The binder covered a surface of nitrogen regulatory protein P-II made of one side of a helix, the loop after it and the edge of a β-strand. It was a nanobody, and its CDR3 loop lay along that strand, pairing backbone to backbone. The structures and binding changes described here were predicted by computation, and none was observed experimentally.

Target: MKKIEAIIKPFKLDEVKQALLAFDVMGLTVTEAKGFGPKNARTEFYRGVGYDLDFIPAVKIEVTLDDGASGAVVEAIRQAATTGGAGDGKIFVSSVEKVVRIRTGETGRDAI

Starting nanobody: QVQLVESGGGVVQPGRSLRLSCAASGSISGVKIMGWYRQAPGKQRELVASIDVDVGSTNYADSVKGRFTISRDNSKNTMYLQMNSLKPEDTAVYYCYAEKWLKIGSGTKDIFLYWGQGTQVTVSS

Backbone model:
Amino acid sequence: MKKIEAIIKPFKLDEVKQALLAFDVMGLTVTEAKGFGPKNARTEFYRGVGYDLDFIPAVKIEVTLDDGASGAVVEAIRQAATTGGAGDGKIFVSSVEKVVRIRTGETGRDAI
Amino acid sequence: QVQLVESGGGVVQPGRSLRLSCAASGSISGVKIMGWYRQAPGKQRELVASIDVDVGSTNYADSVKGRFTISRDNSKNTMYLQMNSLKPEDTAVYYCYAEKWLKIGSGTKDIFLYWGQGTQVTVSS
């Protein structure tokens, strides 16, 4: 099983969610986040100071799925989330060793 | 936890109308979005229409704008898709779907996705 974590611009959430609905996804978790990095260097330059690092609003989407589907889902998220500009975010793909449903103790595929 | 049952599909001639229904039952508290997807043979499943349950705002695929109307009964248990001016290109299995949103902490939510079994719509002469 694979876990996909996508850090995206907040305004792209609906588009990414819609792209995921083309796949057999059972659910997803959405968390408000902030990324730290270069904002938009020199766009709002008031005093001649040349750098601007800040926390930038973001959203984290988490979805878990079978190994075979992860590549197509990653590409769908990437295409839906991109603007071509700074701060478009990242997608992390991890192998999941174990999943346990808290309510029932079910494991693996039955836990998702 | 959420069960969705579609009805109203069938075979019709081009230019005619159909009205699809989707009855929702079970643990429907927290359903935020409802809508319709369709899948034609050999094609990927695509959005047709969706509605925000609380606000009532709607979204339509370009291919159906002006022809299809999504609505809900005030009872909040049944959603409809009125399909006017049907074309052969509208032939597909139509799926009702729902998103249930659950807040689990400050700034975190789970979105659960539920699908009906689908109803066939065939537009042919």

Residues are numbered sequentially along each chain, not by an antibody scheme. Every swap was made in the binder.

## Trial 1: Positions 99, 107 and 113

Glu99Ile + Gly107Gln + Leu113Asp was predicted to make recognition deteriorate sharply. No reliable bound arrangement emerged. Glu99 had formed a salt bridge with target Lys17, and Leu113 had rested against target Leu21, Val25, Met26 and Gly27. Losing a charge pair while putting a charge into a greasy patch could explain the drop.

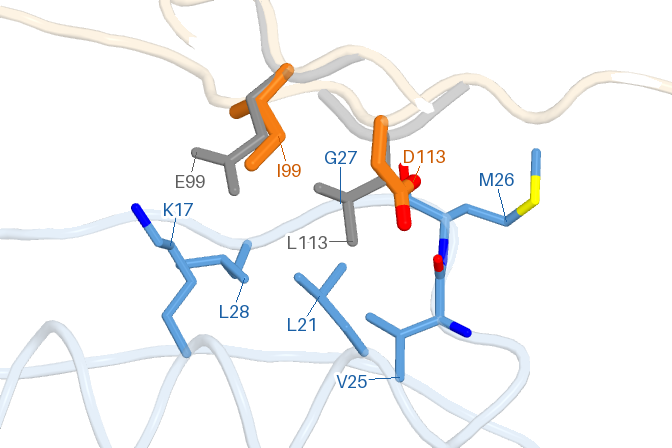
Leu113Asp and Glu99Ile are overlaid on the earlier pose near target Lys17, Leu21 and Met26, with old side chains gray, new ones orange and target residues blue. Each close-up shows one of several predicted models, with close polar atoms joined by dashes; the text follows the consensus of the predictions, so the two can differ.

## Trial 2: Positions 99 and 111

Glu99Tyr + Ile111Gly was computed to be highly unfavorable for binding. The model could not settle on a placement. Tyrosine lacked the charge to pair with target Lys17, while glycine removed the side chain that had leaned on target Leu28 and probably loosened the strand.

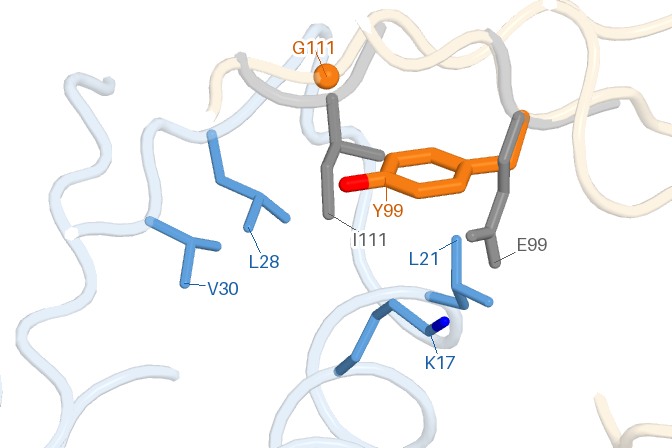
Glu99Tyr and Ile111Gly are overlaid on the earlier pose near target Lys17 and Leu28.

## Trial 3: Positions 101 and 107

Once Trp101Val + Gly107Tyr was introduced, the modelled binder became neither tighter nor weaker. Trp101 had only grazed target Lys17, so valine had little to lose. Tyr107 kept the backbone hydrogen bond to target Glu32 and added side-chain contact there, without net benefit.

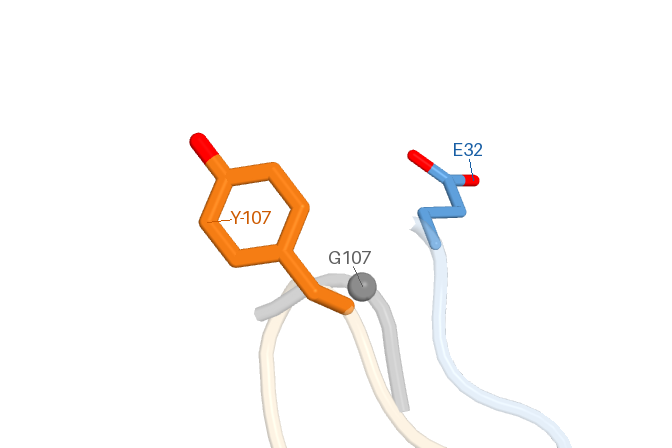
Gly107Tyr is shown beside target Glu32.

## Trial 4: Positions 97, 99 and 111

When Tyr97Lys + Glu99Arg + Ile111Thr entered the running best, predicted binding was greatly weakened. The docking became uncertain. Arginine plausibly repelled target Lys17, while the other swaps put more polar groups where the binder had touched target Leu21 and Leu28.

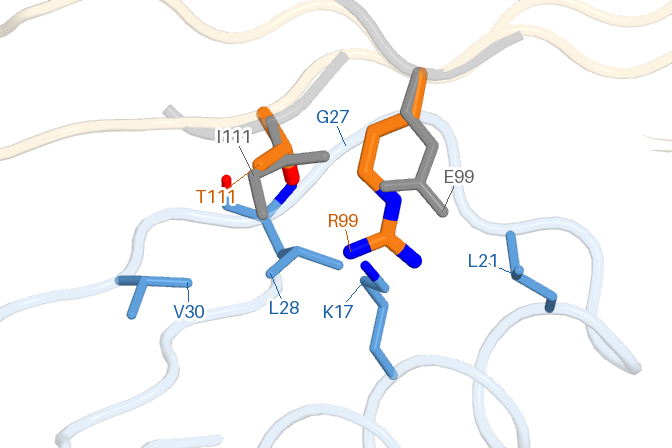
Glu99Arg and Ile111Thr are overlaid on the earlier pose near target Lys17, Leu21 and Leu28.

## Trial 5: Positions 97 and 112

Tyr97Gly + Phe112Leu rendered the binder no more or less sticky in the model. Glycine gave up contact with target Leu21, while binder Arg45 gained one with target Ala22. Leu112 skimmed target Met26 and Gly27, as phenylalanine had. Neither aromatic ring seemed essential.

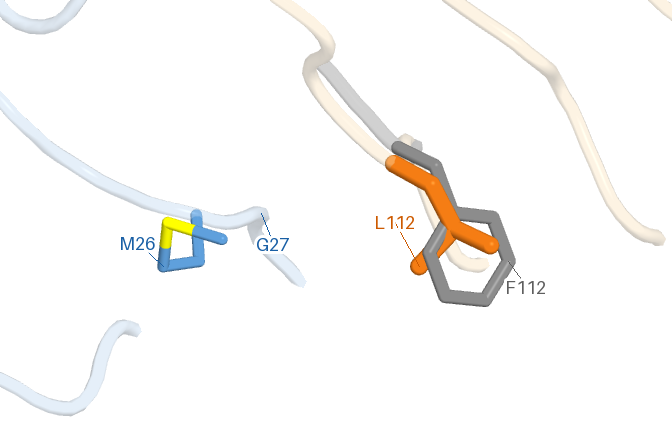
Phe112Leu is shown beside target Met26 and Gly27.

## Trial 6: Positions 107 and 108

Following Gly107Tyr + Thr108Tyr, the complex showed severely impaired predicted binding. No trustworthy pose was found. Since Tyr107 had been tolerated in trial 3, suspicion fell on position 108, where a bulky ring may not have fitted as threonine had, hydrogen-bonded snugly to target Thr31.

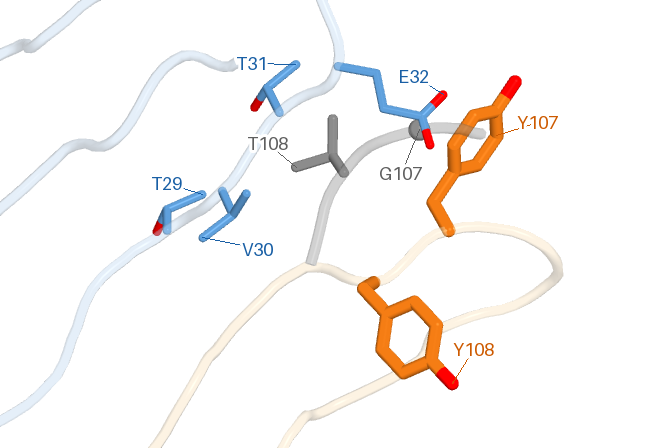
Thr108Tyr and Gly107Tyr are overlaid on the earlier pose near target Thr31 and Glu32.

## Trial 7: Positions 108, 110 and 112

With Thr108Tyr + Asp110Tyr + Phe112Ile, recognition was expected to deteriorate steeply. The binder's placement was unresolved. Thr108 and Asp110 had hydrogen-bonded to target Thr31 and Thr29 respectively, and two large rings may have crowded those small partners.

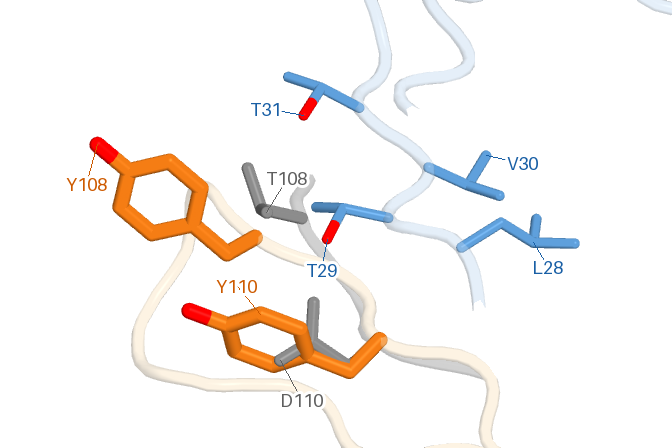
Thr108Tyr and Asp110Tyr are overlaid on the earlier pose near target Thr29 and Thr31.

## Trial 8: Positions 109 and 110

Lys109Tyr + Asp110His was predicted to be favorable for binding, and became the running best. Tyr109 kept the backbone bond to target Val30 but lost lysine's packing there. His110 still hydrogen-bonded to target Thr29, and now also pressed against target Leu28 and bonded to its backbone. Histidine's compact polar ring offered a likely explanation, though neither swap was tested alone.

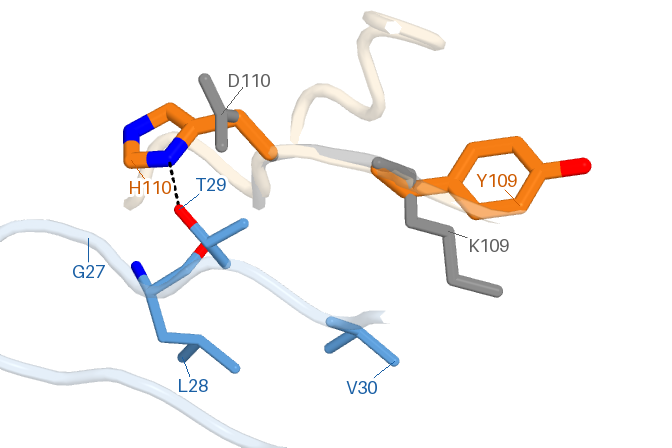
Asp110His and Lys109Tyr are shown along target Gly27 to Val30.

## Trial 9: Positions 104, 110 and 111

Once Ile104Thr + His110Glu + Ile111Leu was introduced, the nanobody became a far weaker binder in the model. No dependable complex emerged. Ile104 had only brushed target Thr29, so the likelier causes were losing histidine's fit at target Leu28 and Thr29, or losing isoleucine's strand-favoring branched shape.

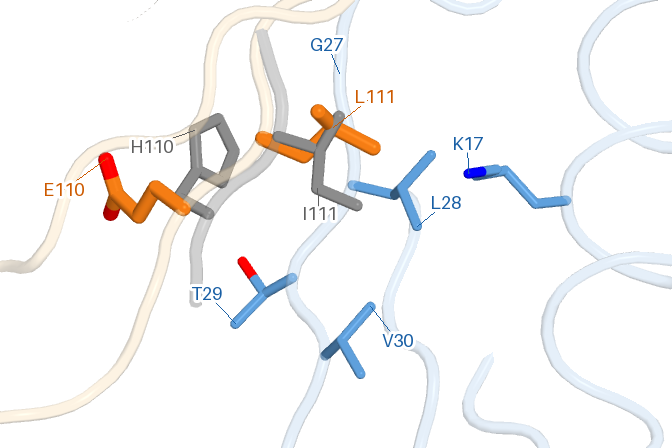
Ile111Leu and His110Glu are overlaid on the earlier pose near target Leu28 and Thr29.

## Trial 10: Positions 110 and 112

When His110Leu + Phe112Tyr was introduced into the running best, computed binding was weakened. Leucine touched target Thr29 but could not replace either of histidine's hydrogen bonds, which suggested a need for polarity. Position 112 remained peripheral. Binder Thr108 lost packing on target Thr31, and gains elsewhere, including a salt bridge from binder Arg45 to target Asp24, did not compensate.

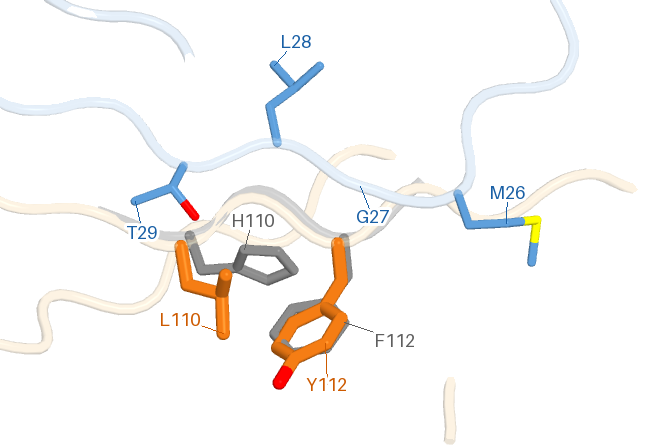
His110Leu and Phe112Tyr are shown along target Met26 to Thr29.

## Trial 11: Positions 110 and 112

His110Asn + Phe112Ser left the binder's predicted stickiness about the same. Asparagine lost the contacts with target Leu28 but, unlike leucine, kept the hydrogen bond to target Thr29. Ser112 made only glancing contact, and binder Arg45 again paired with target Asp24. A neutral polar group at 110 appeared sufficient here.

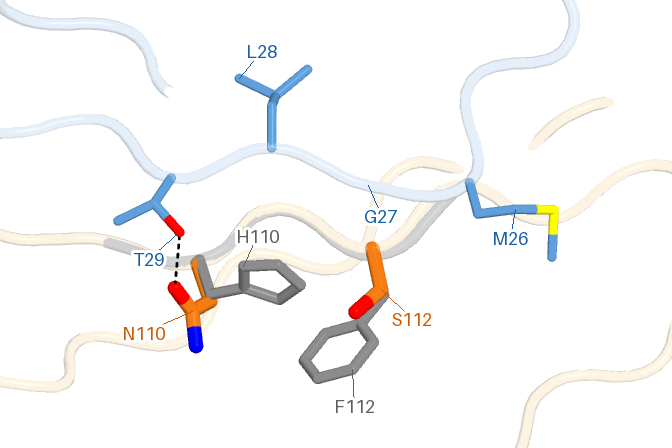
His110Asn and Phe112Ser are shown along target Met26 to Thr29.

## Trial 12: Positions 101 and 113

Following Trp101Tyr + Leu113Ile, the modelled complex showed improved binding, and both swaps were carried forward. Tyr101 hydrogen-bonded to target Lys17, which tryptophan had scarcely reached. Ile113 traded target Val25 and Gly27 for Leu28, keeping its hold on Leu21 and Met26. Elsewhere, binder Tyr109 settled against target Val30, and binder Arg45 exchanged two hydrogen bonds to the target backbone for the Asp24 salt bridge. Any of these changes may have contributed.

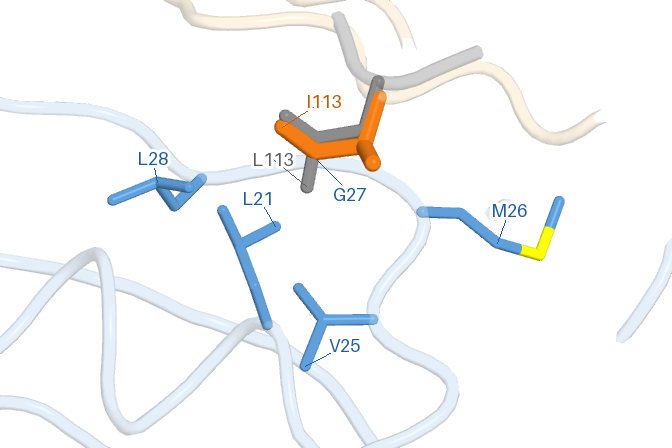
Leu113Ile is shown among target Leu21, Met26 and Leu28.

## Trial 13: Positions 52, 107 and 112

With Asp52Lys + Gly107Lys + Phe112Tyr, recognition was predicted to improve, giving a new running best. Lys107 kept the backbone bond to target Glu32 and lay against that residue. Its positive charge may have suited this acidic neighbor, although no salt bridge appeared. Position 52 stayed off the interface and 112 at its fringe, so contacts revealed no role for those swaps.

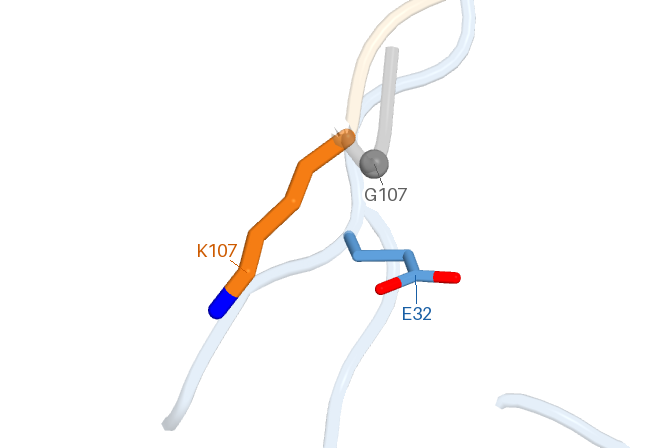
Gly107Lys is shown beside target Glu32.

## Trial 14: Positions 107 and 110

Lys107Gly + His110Asp was unfavorable for predicted binding. Restoring these starting residues preserved the hydrogen bonds to target Glu32 and Thr29, but removed the packing on Glu32 and histidine's contacts with Gly27 and Leu28. Binder Ile113 also lost touch with target Leu28. The two larger side chains seemed to matter, though their shares could not be separated.

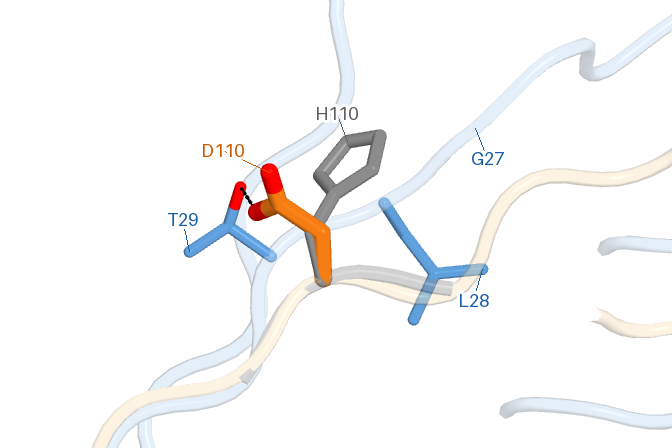
His110Asp is shown beside target Gly27, Leu28 and Thr29.

## Trial 15: Positions 99, 108 and 111

Once Glu99Gln + Thr108Gln + Ile111Asp was introduced, the nanobody was expected to bind far more weakly. Gln99 lost the salt bridge to target Lys17, and Asp111 took it over. Gln108 kept a hydrogen bond to target Thr31 and added packing. The relocated bridge was apparently a poor substitute, perhaps because it placed a charge against hydrophobic target Leu28, which binder Ile113 no longer reached.

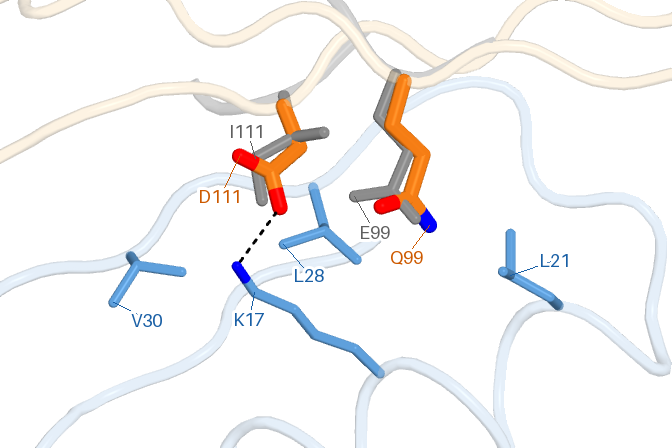
Ile111Asp and Glu99Gln are shown near target Lys17, Leu21 and Leu28.

## Trial 16: Positions 107, 110 and 112

When Lys107Gly + His110Asp + Tyr112Phe was introduced into the running best, modelled binding was weakened. The contacts lost matched those in trial 14, while Phe112 skimmed target Met26 and Gly27 just as tyrosine had. The hydroxyl at 112 therefore seemed to matter little.

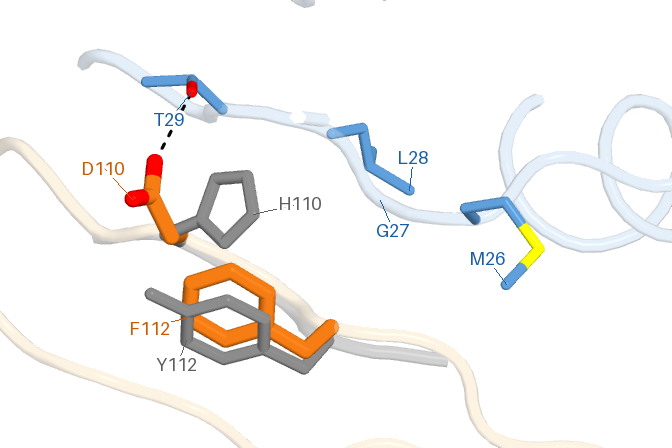
His110Asp and Tyr112Phe are shown along target Met26 to Thr29.

## What the predictions favor

The best design came from trial 13 and carried Asp52Lys + Trp101Tyr + Gly107Lys + Lys109Tyr + Asp110His + Phe112Tyr + Leu113Ile. It was predicted to bind far better than the start, with a confidently modelled interface.

Final nanobody: QVQLVESGGGVVQPGRSLRLSCAASGSISGVKIMGWYRQAPGKQRELVASIKVDVGSTNYADSVKGRFTISRDNSKNTMYLQMNSLKPEDTAVYYCYAEKYLKIGSKTYHIYIYWGQGTQVTVSS

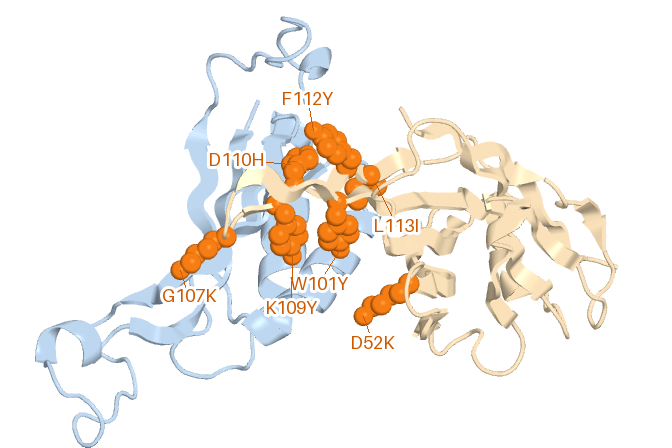
The final complex is shown with the target pale blue, the binder pale orange and side chains that differ from the start as orange spheres.

The predictions favored a binder whose residues 107, 109, 111 and 113 paired backbones with target Glu32, Val30, Leu28 and Met26. Around that ladder, they favored hydrophobic side chains at 111 and 113 against target Leu28 and Leu21, with glutamate at 99 and tyrosine at 101 facing target Lys17. They also favored a small polar residue at 108 for target Thr31, histidine or asparagine at 110 for target Thr29, and possibly lysine at 107. Framework Arg45 paired with target Asp24, while position 112 tolerated varied side chains.

Because swaps always came in groups, the warnings remain inferences: avoid removing the negative charge at 99, replacing Ile111, putting a charge at 113, a bulky ring at 108, or an acidic or purely hydrophobic side chain at 110.